Substitutions in a nanobody against a bacterial mobile element protein

The target is a bacterial mobile element protein: MRDDHQGAKRDIQLELKALRLNGMAAAWAELKAQGGDSTLNSSRWLIEHLLQAEDVDRVMRSIAHQIVGAD

The starting nanobody, numbered sequentially along its chain, is: QVQLVESGGGLAKPGGSLRLSCVATGTILSLNTTGWYRQAPGKDRELVAEITSSGKINYADSVKGRFTISRDDAKNAVYLQMSDLKSEDTAVYYCNINRVIRRIGSESEIDYWGQGTRVTVSS

Backbone model:
């Protein structure tokens, strides 16, 4: 059986919530409910890229704070 | 601001069980390799269990068959179910995020750690 990666398609709403971007998570859910799936699917790669960049930045900043606090 | 909040540590008897939890805020656990390391007194910190972004799981040989790692994406949490505990499992257990960053001609890793939760296994 090929690895289907049931989570291979990222759950954008959960990722937005994990980053505490609740307004964006709500907006994403509203766009899906309005039947914009085709448009949302074509732009998923861009949203995923931006979310991954933000996640990396948050971790890097948190590491910097730990180093400074460790004095 | 990224926070990793560990819980579930404590005192256990040999053969007992404990479940460690790590809840993350401000970061997306499923995009990273996440897991558990431990450090016993006088020893180096060592990998216990990890789960990759694609869901691949790795265990240290010393815990295979006794410990189970899992991740709950909806709760943004990673868990370590510890069973058949032994005195050598006594350590501080740390939740960890590992991210590989690739640049042209190089590859680097970053690690972010929780503050740790103590597990003590004694008679």
């Amino acid at each position: 059986m090929r690895d289907d990666h049931q989570g291979a398609k990222r759950d954008i709403q959960l990722e937005l919530k994990a980053l505490r971007l609740n307004g964006m998570a709500a907006a994403w859910a509203e766009l899906k409910a309005q039947g914009g799936d085709s448009t949302l699917n074509s732009s998923r790669w861009l949203i995923e890229h931006l979310l991954q960049a933000e996640d990396v930045d948050r971790v890097m900043r948190s590491i910097a704070h730990q180093i400074v606090g460790a004095d | 601001q990224v926070q990793l909040v560990e819980s579930g540590g404590g005192l256990a008897k040999p053969g007992g069980s404990l479940r460690l939890s790590c809840v993350a805020t401000g970061t997306i656990l499923s995009l990273n390799t996440t897991g558990w390391y431990r450090q016993a007194p006088g020893k180096d910190r060592e990998l216990v269990a990890e789960i990759t972004s694609s869901g691949k799981i790795n265990y240290a040989d010393s815990v295979k068959g006794r410990f189970t790692i899992s991740r709950d994406d909806a709760k943004n949490a990673v868990y370590l179910q510890m069973s058949d505990l032994k005195s050598e499992d006594t350590a501080v257990y740390y939740c960890n995020i590992n991210r590989v960053i690739r640049r042209i001609g190089s590859e680097s890793e970053i690690d972010y750690w929780g503050q740790g939760t103590r597990v003590t296994v004694s008679s």

All structures and binding effects described here are computed rather than measured.

What does Thr34Val do to the starting design? It is predicted to boost binding, and the variant becomes the reference, the design on which further substitutions are made. Neither side chain at this CDR1 position steadily touches the target, and binder Gln1 loses its backbone hydrogen bond to target Arg20, so the contacts do not explain the gain.

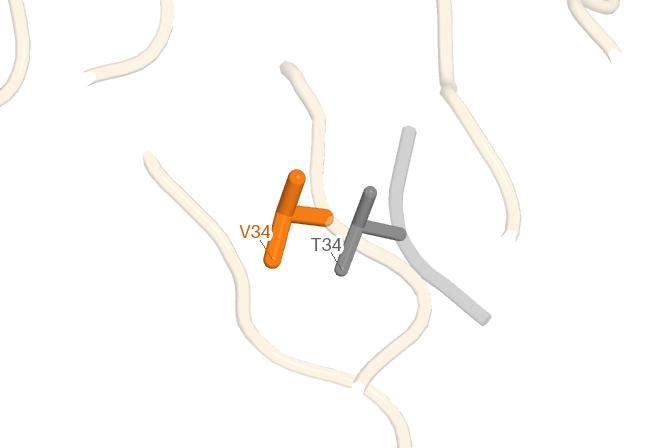
Thr34Val, with the old side chain gray and the new one orange; target residues, blue in close-ups, are too distant to be drawn. These views use one predicted model apiece and draw its polar contacts as dashes; the description keeps to bonds found in a majority of the models.

How does Thr27Phe/Ser54Asp compare? It comes out behind in the prediction. In CDR1, Phe27 rests against target Val59 and forms a backbone hydrogen bond with Ala18, but target Asp55 loses its hydrogen bonds from binder Thr27 and Asn32. Binder Val2 also loses its bond to target Ser62. The added packing may not repay these polar losses, although Asp54, away from the interface in CDR2, could contribute.

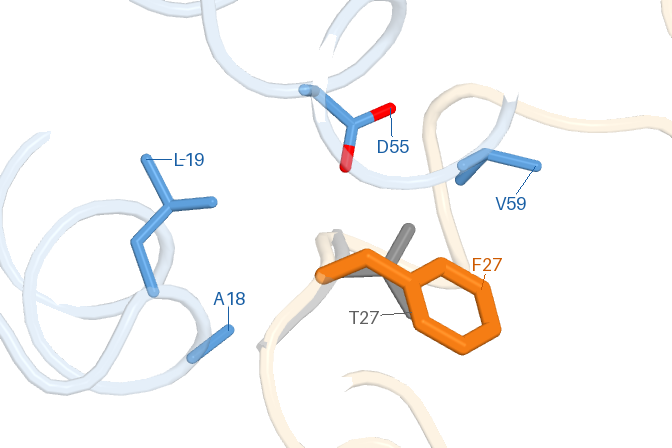
Thr27Phe with target Ala18, Leu19, Asp55 and Val59.

What follows from Ile97Leu/Asp111Leu? The pair is predicted to diminish binding sharply. In the reference CDR3, Ile97 only grazes target Val59, and Asp111 brushes target Ile63 and Gln66. The variant cannot be placed reliably on the target, and such light contacts do not explain the loss.

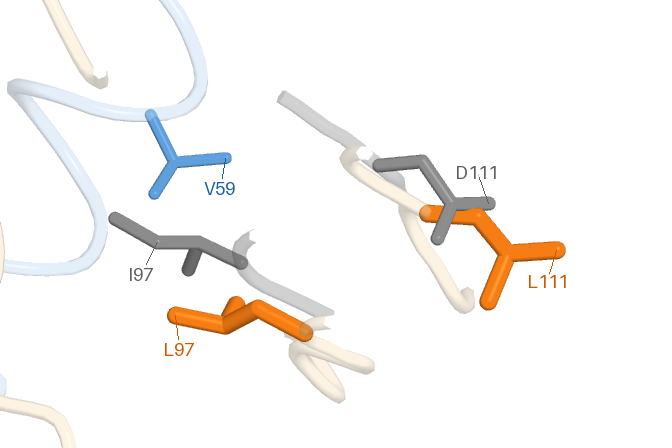
Ile97Leu/Asp111Leu with target Val59.

How does Asp111Thr/Tyr112Thr fare? It falls far behind in the prediction, with no dependable binding arrangement. Binder Tyr112 lies against Ser62, Ile63 and Gln66 on a target helix. A short, branched threonine probably cannot cover that surface, but its effect is not separated from the change at 111.

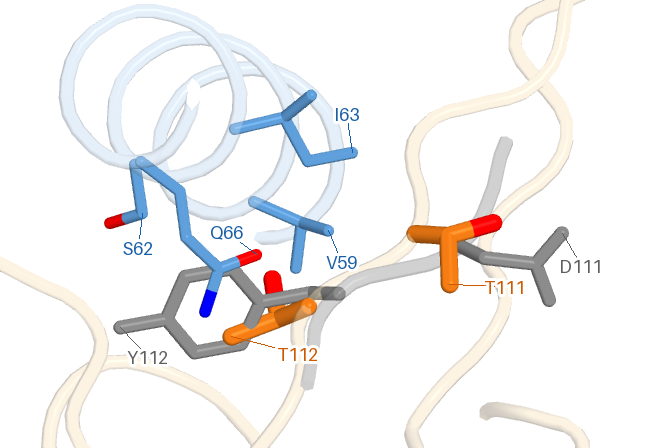
Asp111Thr/Tyr112Thr laid onto the reference pose, with target Val59, Ser62, Ile63 and Gln66.

What about Thr27Ile/Asp111Ser? Predicted binding is greatly diminished, and the complex becomes uncertain. Isoleucine keeps threonine's branching but lacks the hydroxyl that suits binder Thr27 to hydrogen bonding with target Asp55. That is a plausible cost, shared with the earlier phenylalanine, though Ser111 may also matter.

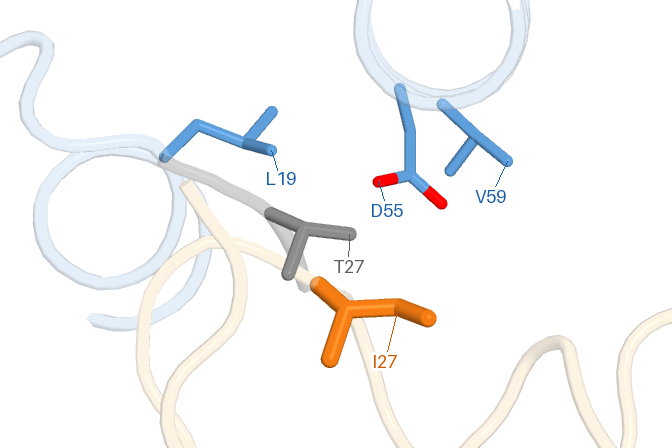
Thr27Ile with target Leu19, Asp55 and Val59.

What happens with Ile97Pro? The variant comes out far behind in the prediction and has no well-defined placement. Binder Ile97 has little contact to lose, merely skimming target Val59. Proline removes a backbone hydrogen bond donor and restricts the chain, so it may distort the base of CDR3.

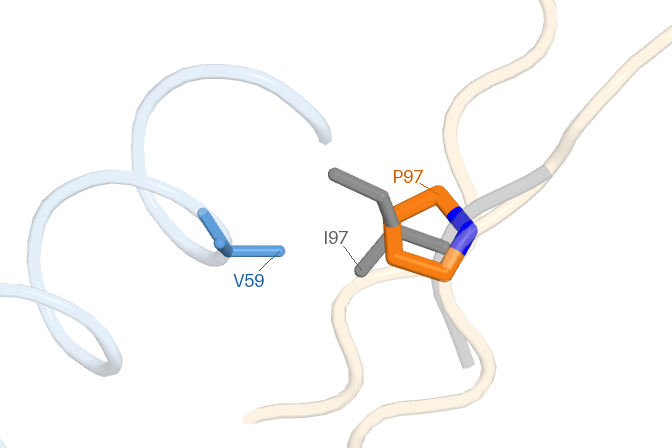
Ile97Pro laid onto the reference pose, with target Val59.

Where does Ile28Leu/Arg99Pro land? The prediction puts it far behind, without a trustworthy complex. Binder Ile28 nestles against target Glu15, Leu19 and Asp55, and its backbone hydrogen-bonds to Asp55. Binder Arg99 forms a salt bridge with that same aspartate and leans on target Val56. Proline removes the charge and leucine shifts a branch point, and either could disturb the fit.

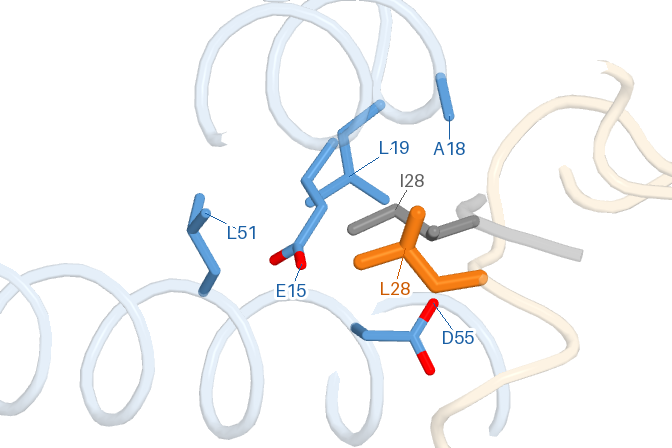
Ile28Leu with target Glu15, Ala18, Leu19, Leu51 and Asp55.

What does Arg99Lys do? It is predicted to diminish binding greatly, leaving the nanobody's position unresolved. Lysine keeps the positive charge facing target Asp55, so charge alone appears insufficient. Arginine's longer reach and flat guanidinium group may be needed for hydrogen bonding or for lying along the target helix near Val56.

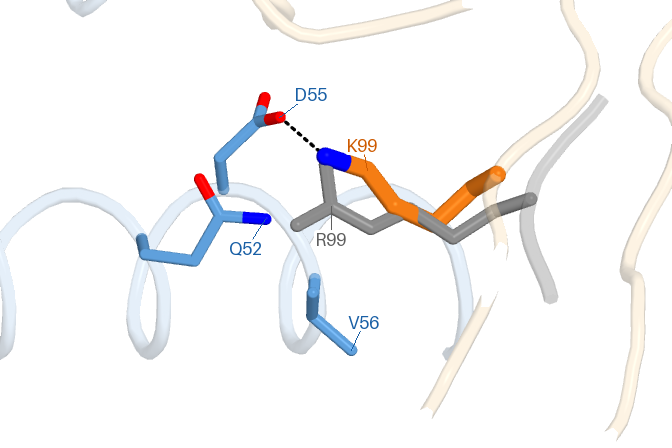
Arg99Lys with target Gln52, Asp55 and Val56.

How does Asp111Tyr fare? It comes out ahead in the prediction and becomes the reference. Like the aspartate, Tyr111 only brushes target Ile63 and Gln66, but neighbouring binder Ile110 gains packing against target Met60. The benefit may therefore be indirect, with the aromatic residue settling CDR3 against this hydrophobic patch.

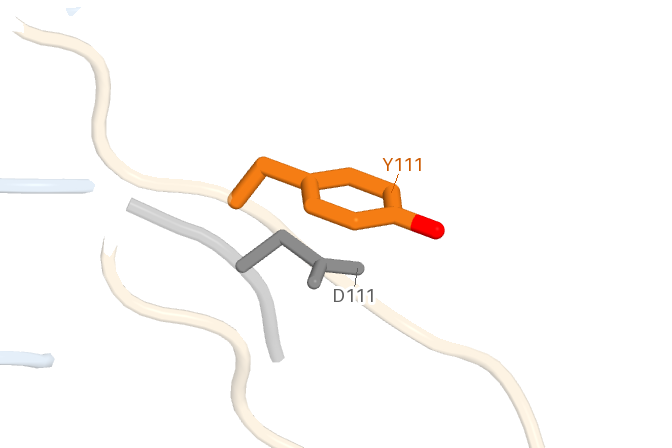
Asp111Tyr, with no target residue near enough to be drawn.

What is the effect of Leu31Val/Tyr112Arg? Binding is predicted to diminish steeply, and no reliable complex emerges. Binder Leu31 reaches target Arg10 and Gln52, which the shorter valine may fail to do, while arginine replaces the ring covering target Ser62, Ile63 and Gln66. Either change could be responsible.

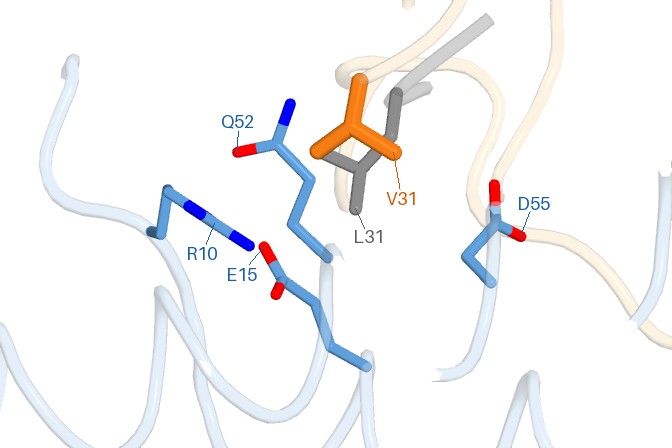
Leu31Val with target Arg10, Glu15, Gln52 and Asp55.

And Thr27Ile/Leu31Val? This variant lands far behind in the prediction, its placement uncertain. It removes the hydroxyl facing target Asp55 and shortens the side chain against target Arg10 and Gln52. Both substitutions have appeared in other unfavorable pairs, but neither is isolated here.

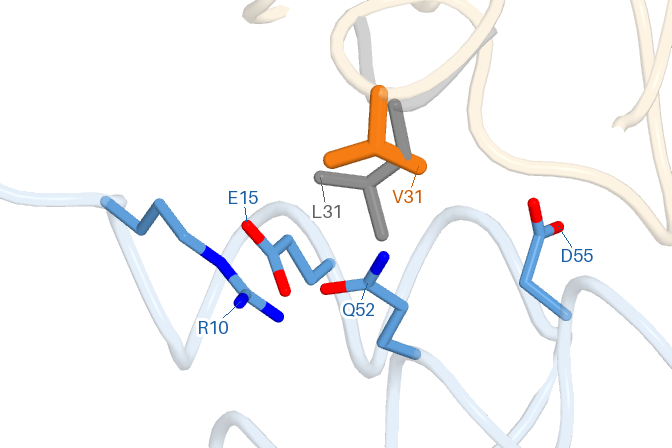
Leu31Val laid onto the reference pose, with target Arg10, Glu15, Gln52 and Asp55.

How does Leu29Val/Tyr111Asp compare? It is predicted to diminish binding severely, with no settled arrangement on the target. Restoring Asp111 undoes an earlier gain, yet previous references formed a defined interface with that aspartate. This casts suspicion on binder position 29, even though Leu29 makes no lasting target contact.

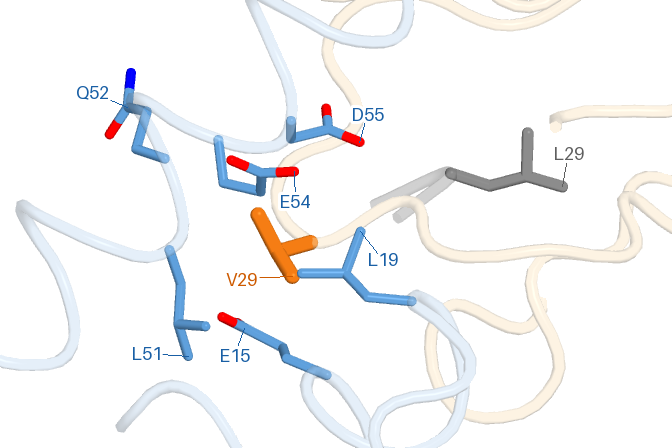
Leu29Val laid onto the reference pose, with target Glu15, Leu19, Leu51, Gln52, Glu54 and Asp55.

What follows from Ile110Val/Tyr111Phe? The pair is predicted to boost binding and is carried forward as the reference. Val110 keeps the hydrophobic contact with target Met60 and Ile63, and Phe111 still only skims target Ile63 and Gln66. The tyrosine hydroxyl seems dispensable, but the unchanged contacts neither explain the gain nor assign it to one substitution.

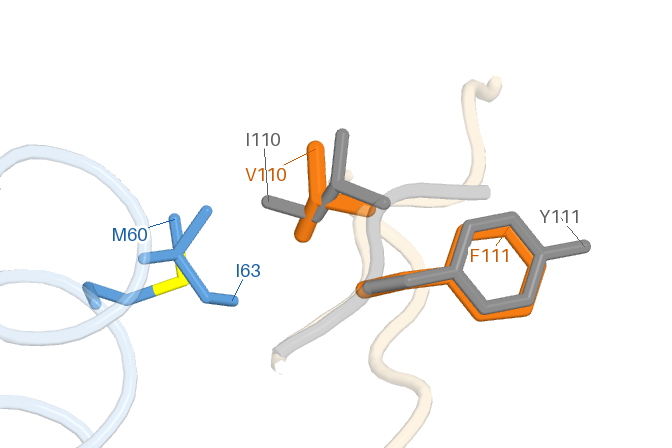
Ile110Val/Tyr111Phe with target Met60 and Ile63.

What about Ile28Leu/Phe111Ile? It comes out far behind in the prediction and cannot be positioned with confidence. Leucine may fit poorly where binder Ile28 meets target Glu15, Leu19 and Asp55, consistent with the earlier Leu28 variant. However, binder position 111 also loses its ring, so the cause remains open.

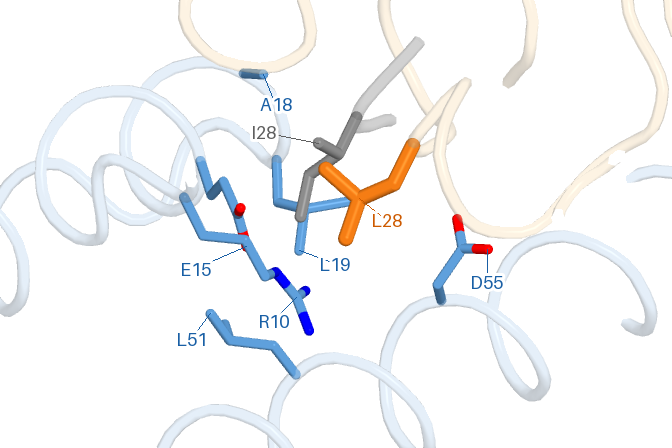
Ile28Leu with target Arg10, Glu15, Ala18, Leu19, Leu51 and Asp55.

What does Leu29Val do alone? It greatly diminishes predicted binding and leaves the complex ill-defined, so this substitution is costly even without Asp111. Since binder Leu29 has no steady partner on the target, contacts offer no explanation. It may support the CDR1 shape that presents its neighbours.

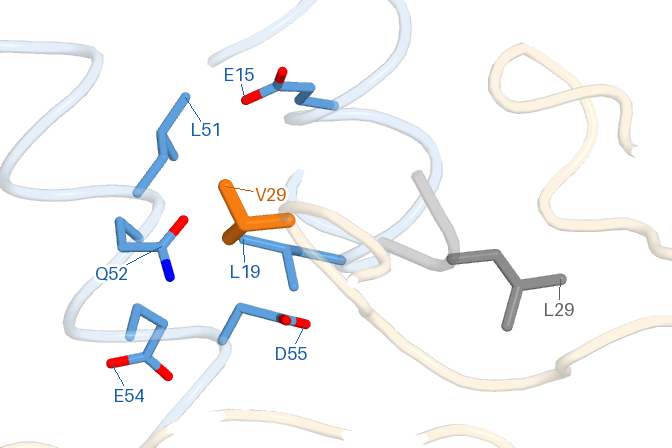
Leu29Val laid onto the reference pose, with target Glu15, Leu19, Leu51, Gln52, Glu54 and Asp55.

Where does Gly26Leu land? The prediction places it far behind. Leu26 keeps the backbone hydrogen bond with target Ala18 and adds contact with Arg20, but loses glycine's backbone bond to target Arg58. Elsewhere, binder Trp113 stops packing against target Gln66, while binder Arg99 regains a salt bridge to target Asp55 that the reference lacks. Glycine may permit a backbone shape worth more than these new contacts.

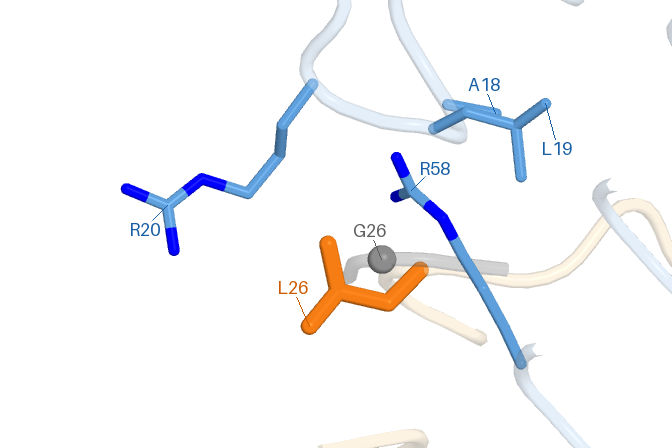
Gly26Leu with target Ala18, Leu19, Arg20 and Arg58.

What happens with Tyr112Lys? Predicted binding is about unchanged, and the reference stays. Lys112 gives up packing against target Gln66 but still lies along Ser62 and Ile63, and it hydrogen-bonds to Ser62 as binder Val2 loses its own bond there. Binder Phe111 gains a backbone bond to target Gln66, and binder Arg99 meets target Met60. These exchanges appear to cancel.

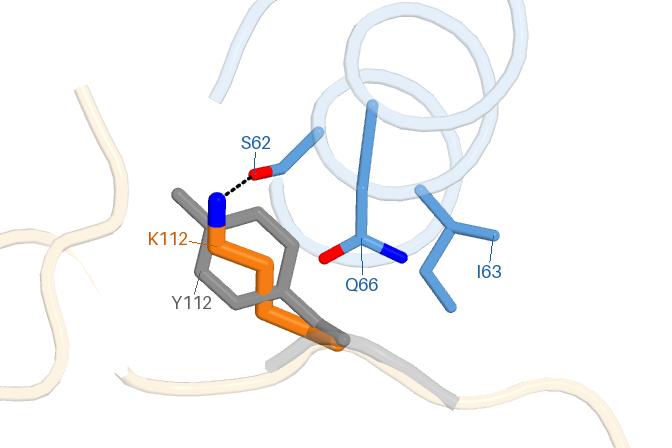
Tyr112Lys with target Ser62, Ile63 and Gln66.

How does Leu31Ile fare? It is predicted to diminish binding sharply, with no dependable placement. Isoleucine matches leucine in size but branches nearer the backbone, as valine does. The fit against target Arg10 and Gln52 therefore seems to depend on shape as well as hydrophobicity.

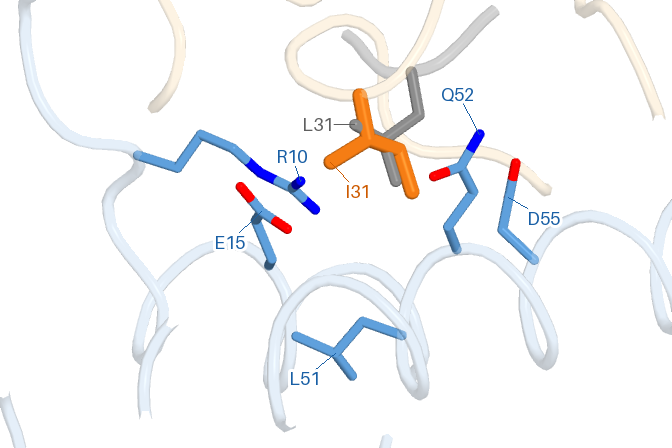
Leu31Ile with target Arg10, Glu15, Leu51, Gln52 and Asp55.

The best design overall carries Thr34Val/Ile110Val/Asp111Phe, has a confidently modelled interface and comes out far ahead of the start in the prediction: QVQLVESGGGLAKPGGSLRLSCVATGTILSLNTVGWYRQAPGKDRELVAEITSSGKINYADSVKGRFTISRDDAKNAVYLQMSDLKSEDTAVYYCNINRVIRRIGSESEVFYWGQGTRVTVSS

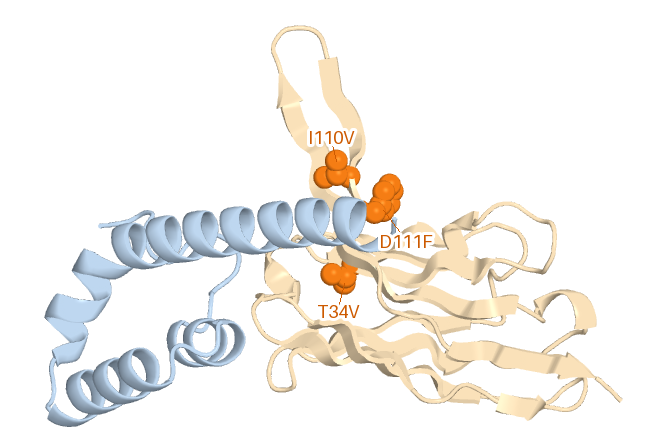
The final complex, with the target pale blue, the binder pale orange and side chains that differ from the start as orange spheres.

Against this target, the predictions favor a closely fitted CDR1 that surrounds target Asp55 with hydrogen bonds from Thr27, Asn32 and the Ile28 backbone. They favor flexible Gly26 beside target Ala18 and Arg58, hydrophobic Ile28 against target Glu15 and Leu19, and Leu31 against target Arg10 and Gln52. Binder Leu29 and Val34 are preferred despite making no steady contact.

In CDR3, they favor nonpolar Ile97, Ile101 and Val110 along the target's Val59, Met60 and Ile63 patch. Binder position 99 does better with arginine than lysine, although in the best design it packs against target Val59 without the salt bridge. An aromatic residue suits binder position 111, and 112 accepts tyrosine or lysine, both long enough to lie along target Ser62 and Ile63. Framework Val2 and Trp113 add backbone bonds to target Ser62 and Gln66, respectively.

The clearest binder changes to avoid, according to the predictions, are Gly26Leu, Leu29Val, Leu31Ile, Ile97Pro and Arg99Lys, several of which look conservative. Hydrophobic replacements at 27, leucine at 28, and threonine or arginine at 112 are also suspect, though only from paired substitutions.